# Fitting a nanobody to a Sphingomonas DUF2188 protein

The target is a DUF2188 domain-containing protein from an unclassified Sphingomonas: MGQALYYVVSDDGRWKVRHSGADYPYLTRPMALSAAIDAAHSSGSRGHEAEVLVQDEGGAWHTEWAYGRDPYPPED

The starting binder is a nanobody: QVQLQESGGGLVQPGGSLRLSCTASESLFGFLDTGWYRQISGKERELVARISNVRGVPDYSDSVKGRFTITRDNTKNTVYLQMNSLKRGDTAVYYCNAHDFEPDAIDDIWGQGTQVTVSS

Computed backbone of the complex, before any changes:
């Protein structure tokens, strides 16, 4: 049983999905978030404990989406 | 080995249009998303547009928004970039790229590129 964590990060206005120490660039936050959720859903479908993490305004990380907790595709 | 093949590049006048195609040797459903980068001579390769392979949601750089449209056809394993209102600053080699987030999978897959030249 493995964990699959997908972080939505912004460096200098550039949005990225971070997973397993690698960064994958995206043009906007909504696209990065959507990509992270799609990837986490794929990982969860394969048996991983999959989550998408985002930072709030104070810099604290929180789980924005988790396989088995939240619907896929995410509700509007 | 998965391959991406670009086509559709060429010479066009300012204000003209071209459509680029990127065909994958395997199903696009095996990738999270597919996109287009370009490399303007003397500059870094830059992301131009991406589309989610699962949801079909597109995303664009500010420099091309409103002029370029990315679409996909999963039955042909092909992603298209429709480029309208072309400017001289769009002259570049355009590369197709696919992302895969799975562990031990190929991180990035790149095509060989297709030249787009906008000249009067």
């Amino acid at each position: 049983m493995g964990q699959a964590l997908y972080y939505v990060v912004s460096d200098d206005g550039r949005w990225k999905v971070r997973h397993s120490g690698a960064d994958y660039p995206y043009l906007t936050r909504p696209m990065a978030l959507s990509a992270a959720i799609d990837a986490a859903h794929s990982s969860g479908s394969r048996g991983h404990e999959a989550e998408v993490l985002v930072q709030d305004e104070g810099g604290a990380w929180h789980t924005e989406w988790a396989y088995g907790r939240d619907p896929y595709p995410p509700e509007d | 080995q998965v391959q991406l093949q670009e086509s559709g590049g060429g010479l066009v006048q300012p204000g003209g249009s071209l459509r680029l195609s990127c065909t994958a040797s395997e199903s696009l459903f095996g990738f999270l998303d597919t996109g287009w980068y370009r490399q303007i001579s003397g500059k870094e390769r830059e992301l131009v547009a991406r589309i989610s392979n699962v949801r079909g949601v597109p995303d664009y750089s500010d420099s091309v928004k409103g002029r370029f449209t990315i679409t996909r056809d999963n039955t042909k394993n092909t992603v298209y970039l429709q480029m309208n209102s072309l400017k001289r600053g769009d002259t570049a080699v355009y590369y197709c790229n696919a992302h895969d987030f799975e562990p031990d999978a190929i991180d990035d897959i790149w095509g060989q590129g297709t030249q787009v030249t906008v000249s009067s």

The site spans a target helix and a neighboring strand and loop. On the helix, target Asp38 and Arg46 form salt bridges with binder Arg55 and Glu102, respectively. Alongside, target Tyr24 meets binder His99 and Phe101, while target Tyr26 lies among binder Asp33, Leu47, Arg50 and His99. Numbering is sequential along each chain, not by an antibody scheme.

All structures and binding outcomes here are computed predictions, not measurements. Each variant is built from and compared with the reference, the best design so far.

## 1. Ile51Pro and Asp59Gly

What do proline and glycine do in the binder's CDR2?

Result: The variant ranks far worse, with no reliable pose. Ile51 only grazes target Met31, but Asp59 hydrogen-bonds to target Thr28 and rests against Leu27 and Met31. Losing that side chain or distorting the backbone could be responsible.

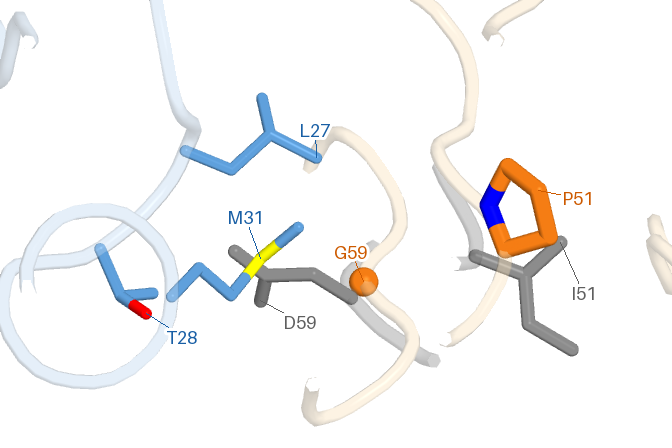
Asp59Gly and Ile51Pro near target Leu27, Thr28 and Met31, with old side chains gray, new ones orange and target residues blue. Throughout, dashed lines are the polar contacts of just the one model drawn; the text follows the consensus of the predictions, so the two can differ.

## 2. Asp59Glu and Phe101Gly

What if Asp59 lengthens while CDR3 loses a ring?

Result: Far worse, and the binding arrangement is uncertain. Glycine cannot replace Phe101's packing against target Val17, Tyr24 and Ala39, and glutamate may overshoot target Thr28.

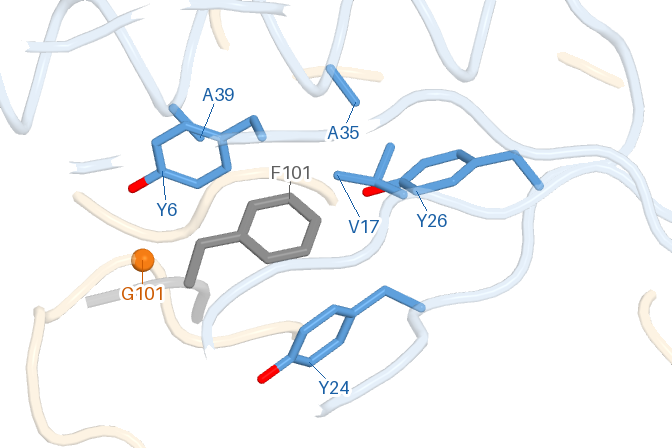
Phe101Gly, overlaid on the earlier pose, near target Val17, Tyr24 and Ala39.

## 3. Arg55Tyr

How does tyrosine compare with arginine in CDR2?

Result: It ranks worse, without a dependable pose. Arg55 hydrogen-bonds to target Ser34 and pairs with Asp38. A neutral ring cannot make that salt bridge, which probably matters.

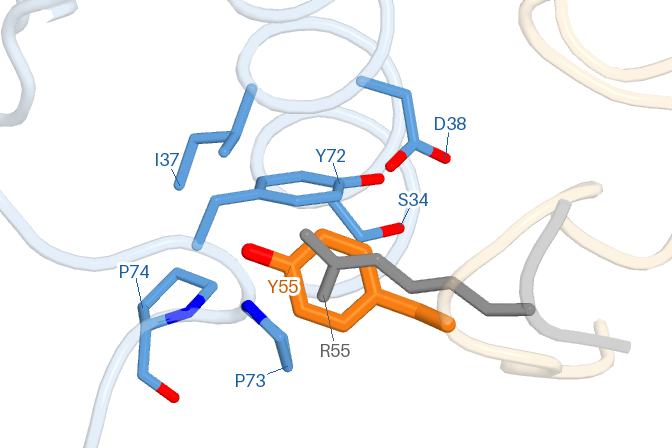
Arg55Tyr near target Ser34 and Asp38.

## 4. Glu102Asp

Does the length of this CDR3 acid matter?

Result: The ranking is about the same, and Glu102 stays. Aspartate gives up packing against target Arg46 but keeps the salt bridge, suggesting that charge matters more than reach.

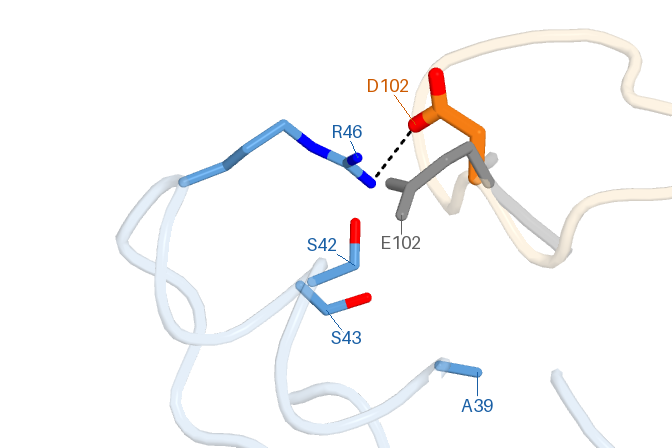
Glu102Asp near target Ser43 and Arg46.

## 5. Leu32Phe and Arg55Val

How do phenylalanine and valine fare against the target helix?

Result: The pair ranks worse and cannot be placed with confidence. Valine has no charge to offer target Asp38, and phenylalanine may crowd the spot where Leu32 meets target Asp38 and Ala39.

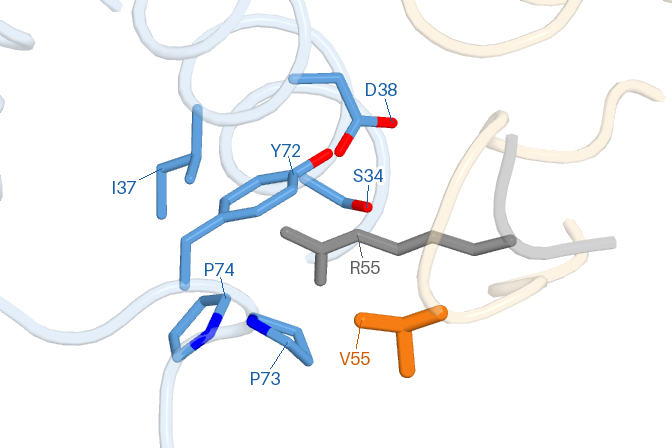
Arg55Val near target Ser34 and Asp38.

## 6. Arg50Tyr and Pro103Asn

What follows from adding a ring to CDR2 and replacing a CDR3 proline?

Result: A far worse ranking, with no trustworthy pose. Arg50 lies against target Tyr26, while Pro103 only brushes target His19. Tyrosine may fit poorly, or CDR3 may lose useful rigidity.

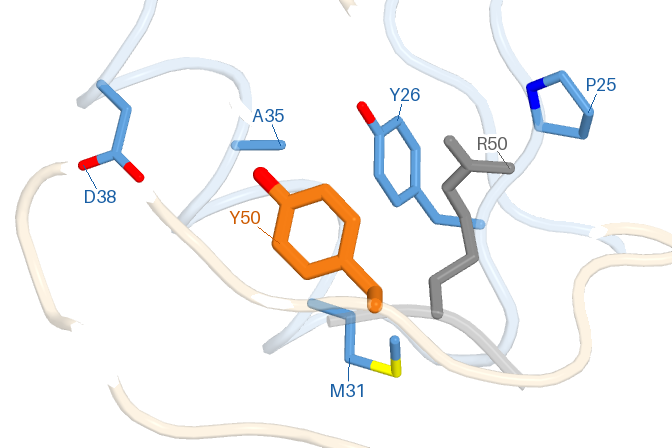
Arg50Tyr near target Pro25, Tyr26 and Met31.

## 7. Asp33Thr

What does threonine do in place of this CDR1 aspartate?

Result: Alone, it ranks far worse and leaves the pose unresolved. Asp33 both touches and hydrogen-bonds to target Tyr26. Neutral, branched threonine probably cannot reproduce that fit.

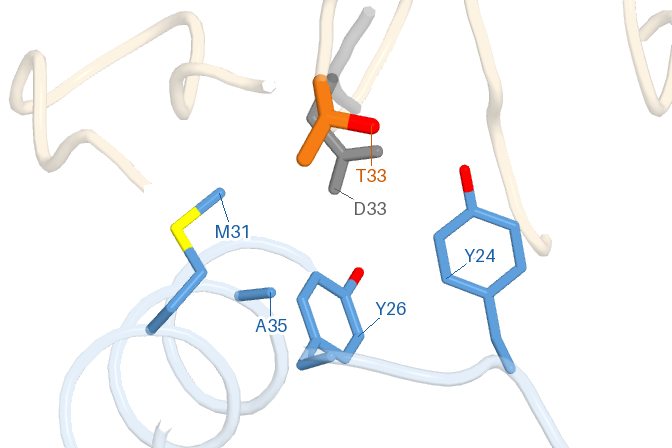
Asp33Thr near target Tyr24 and Tyr26.

## 8. Ser52Gly and Phe101Thr

What happens with smaller residues in CDR2 and CDR3?

Result: This variant ranks worse, and its placement is unreliable. Ser52 hardly reaches the target, so the likelier cost is trading Phe101's broad hydrophobic contact for a small polar group, though the effects are not separated.

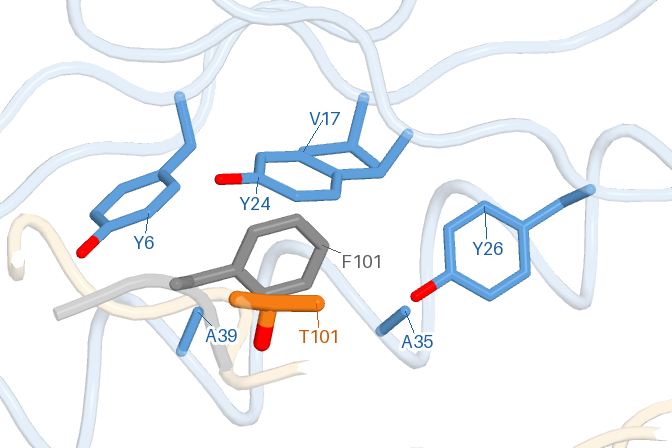
Phe101Thr near target Val17, Tyr24 and Ala39.

## 9. Asp108Glu

What if another CDR3 acid grows by one carbon?

Result: It ranks better and becomes the reference. Asp108 has no consistent target contact, whereas Glu108 reaches target Tyr24. Binder Arg50 and Asn97 gain hydrogen bonds to that tyrosine, which may outweigh His99 letting go of target Tyr26.

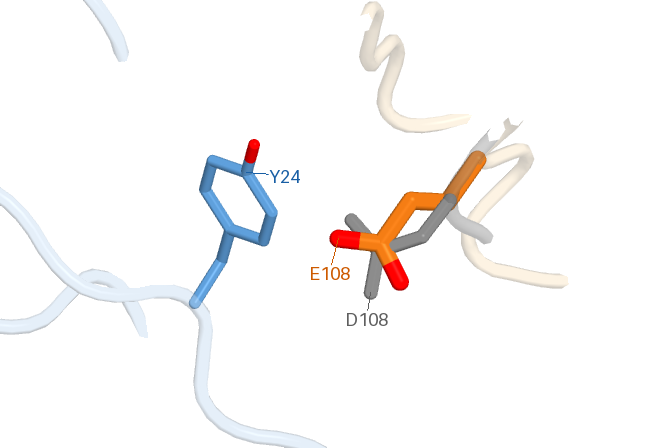
Asp108Glu beside target Tyr24.

## 10. Leu32Asn and Ser52Leu

What if position 32 turns polar and position 52 hydrophobic?

Result: The variant ranks far better, and both substitutions carry forward. Leu32 offers only packing, while Asn32 hydrogen-bonds to the target backbone at Ala35 and Ala39. Leu52 settles against target Met31, Ser34 and Ala35, on a helix that serine merely skims. Either or both could supply the gain.

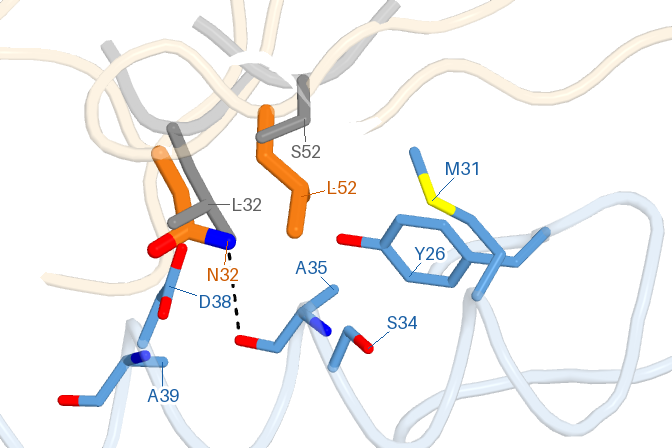
Leu32Asn and Ser52Leu near target Met31, Ser34, Ala35 and Ala39.

## 11. Asp33Phe and Ile51Ala

How does an aromatic residue at 33 combine with a smaller one at 51?

Result: The combination ranks far worse, with no convincing pose. Phenylalanine cannot supply Asp33's hydrogen bond to target Tyr26. Ile51 makes little target contact, but trimming it could disturb the nanobody's own packing.

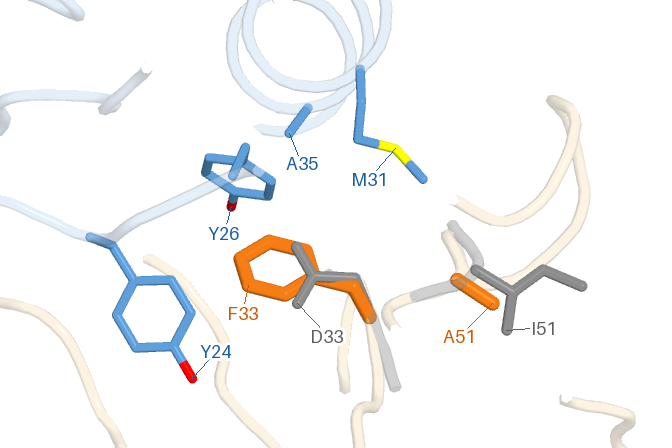
Asp33Phe and Ile51Ala near target Tyr26 and Met31.

## 12. Phe101Ile and Ile106Gly

What comes of reducing bulk in CDR3?

Result: A better ranking, and a new reference with both substitutions. Ile101 keeps the contacts with target Tyr6, His19, Tyr24 and Ala39 but drops Val17 and Tyr26. Binder Leu47 and His99 regain Tyr26, perhaps because there is more room. Gly106 only skims target Tyr24, but replacing an isoleucine without steady contacts may help the loop adjust.

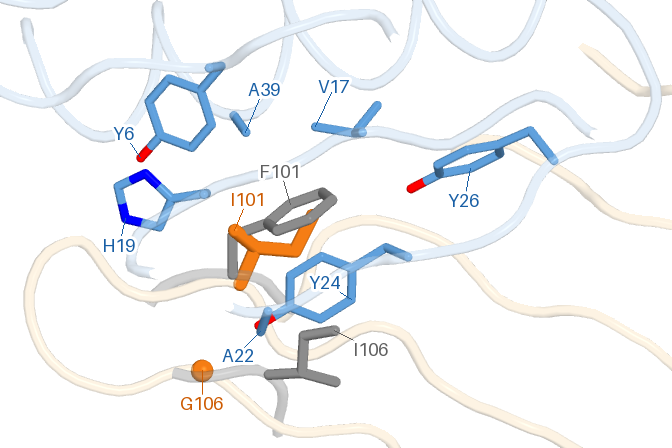
Phe101Ile and Ile106Gly near target Tyr6, His19, Tyr24 and Tyr26.

## 13. Pro58Thr and His99Ile

How do threonine in CDR2 and isoleucine in CDR3 perform?

Result: Together they rank worse. His99 contacts target Tyr24, Pro25 and Tyr26, hydrogen-bonding to the last, while Ile99 retains only Tyr24. That loss is a plausible cause, although Thr58, which grazes target Met31, could also alter the backbone.

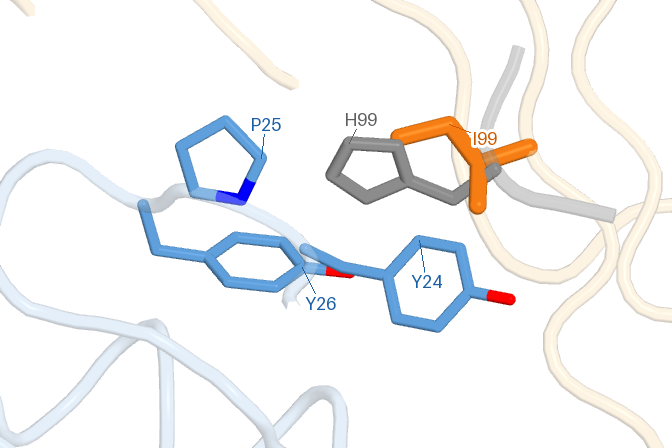
His99Ile near target Tyr24, Pro25 and Tyr26.

## 14. Asp33Ser

How does a small hydroxyl side chain suit position 33?

Result: Serine ranks worse. It keeps the hydrogen bond to target Tyr26 but not the packing, and binder Asn32 loses its hold on target Ala39. A hydrogen bond alone seems insufficient.

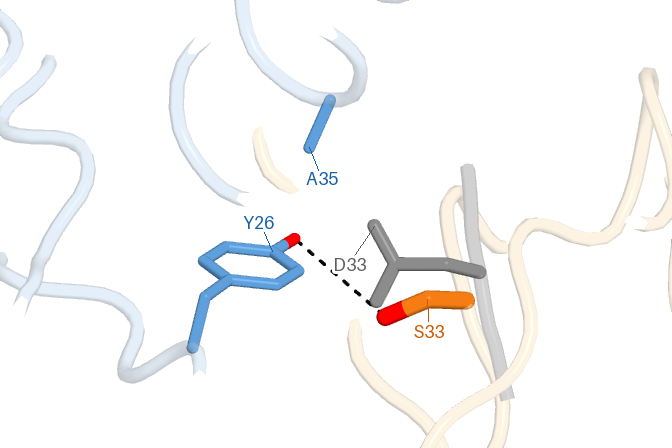
Asp33Ser near target Tyr26 and Ala35.

## 15. Arg55Tyr

What does this substitution do in the current reference?

Result: Here it ranks far worse. Tyr55 leans on target Pro73, abandoning the Asp38 salt bridge, the Ser34 backbone hydrogen bond and the Tyr72 contact. Ring packing appears to be poor compensation.

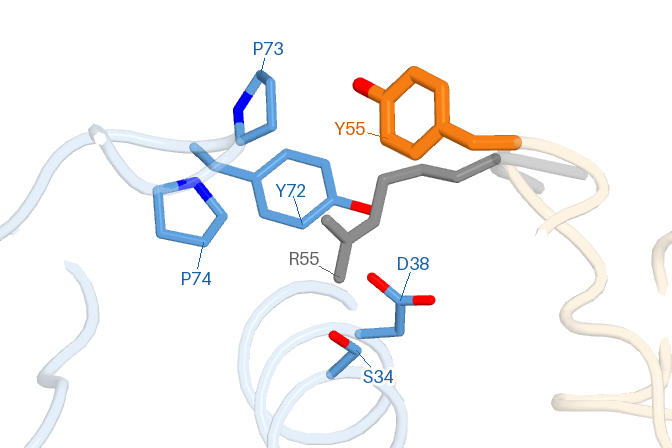
Arg55Tyr near target Ser34, Asp38, Tyr72 and Pro73.

## 16. Val54Ala and Ile101Phe

What if Val54 shrinks and phenylalanine returns to 101?

Result: The ranking is worse. Phe101 adds contacts with target Val17 and Tyr26, but binder Leu47 and His99 lose Tyr26, consistent with crowding. Ala54, like valine, stays at the fringe of the interface, yet may share the blame.

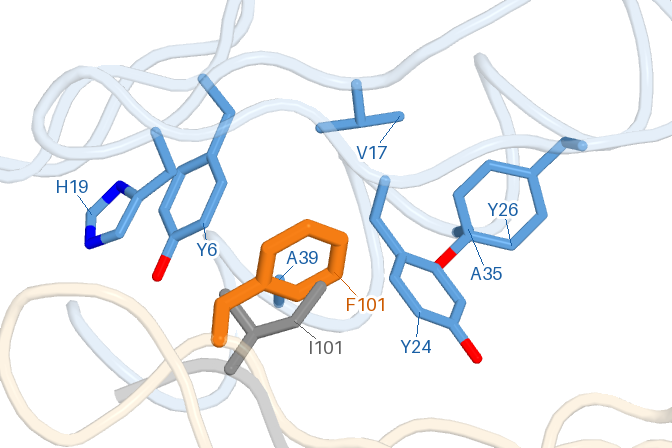
Ile101Phe near target Val17, Tyr24 and Tyr26.

## 17. Val57Tyr

What does a larger side chain do at CDR2 position 57?

Result: The variant ranks about level, so Val57 stays. Valine just brushes target Met31, whereas tyrosine lies against Met31 and Ser34. The added contact brings no clear predicted benefit.

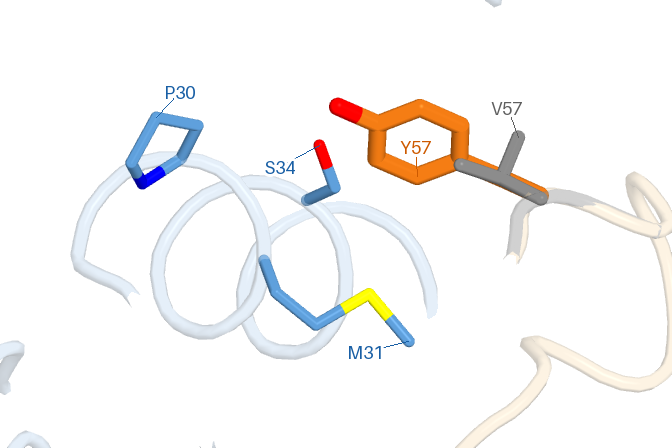
Val57Tyr near target Met31 and Ser34.

## 18. Asp33Ser and Val54Ala

How do these smaller residues behave together?

Result: They rank far worse. Ser33 scarcely reaches target Tyr26, and binder Asn32 loses its hydrogen bonds to the target helix. The drop exceeds that of Asp33Ser alone, suggesting that Val54 provides support its slight target contact does not explain.

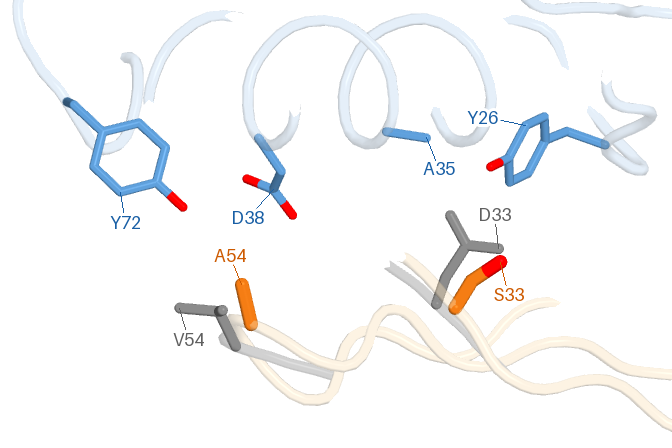
Asp33Ser and Val54Ala near target Tyr26, Ala35, Asp38 and Tyr72.

## What this target wants

The best design is variant 12, which ranks far better than the start and has a confidently predicted interface. It carries Leu32Asn, Ser52Leu, Phe101Ile, Ile106Gly and Asp108Glu.

Its sequence: QVQLQESGGGLVQPGGSLRLSCTASESLFGFNDTGWYRQISGKERELVARILNVRGVPDYSDSVKGRFTITRDNTKNTVYLQMNSLKRGDTAVYYCNAHDIEPDAGDEIWGQGTQVTVSS

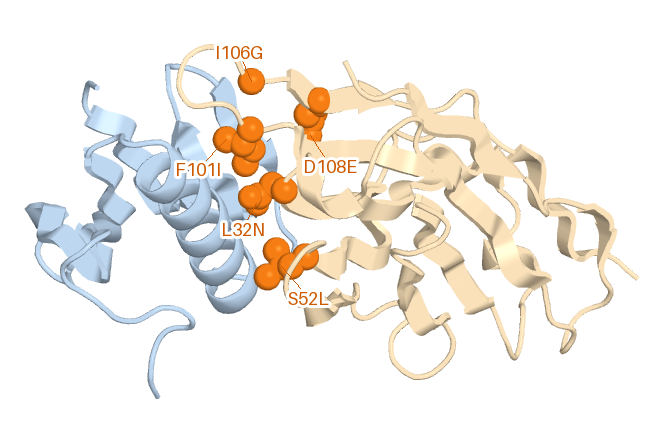
The final complex, with the target pale blue, the binder pale orange and side chains that differ from the start as orange spheres.

Along the target helix, the predictions favor complementary charges: binder Arg55 opposite Asp38, and either acid at 102 opposite Arg46. They also favor the pairing of polar Asn32, which bonds to the helix backbone, with hydrophobic Leu52, which covers target Met31 and Ala35.

Around target Tyr24 and Tyr26, they favor binder Asp33, His99 and a hydrophobic residue at 101, best as isoleucine alongside Gly106. Glutamate is preferred at 108, although its Tyr24 contact is not among the final design's main ones. Asp59 holds the target loop at Thr28 and seems worth keeping, though it is never changed alone.

The predictions argue against replacing Asp33, removing the charge at 55, or making 101 tiny or polar, the last seen only in paired substitutions. Extra bulk offers no dependable predicted gain, especially where it displaces a hydrogen bond or salt bridge.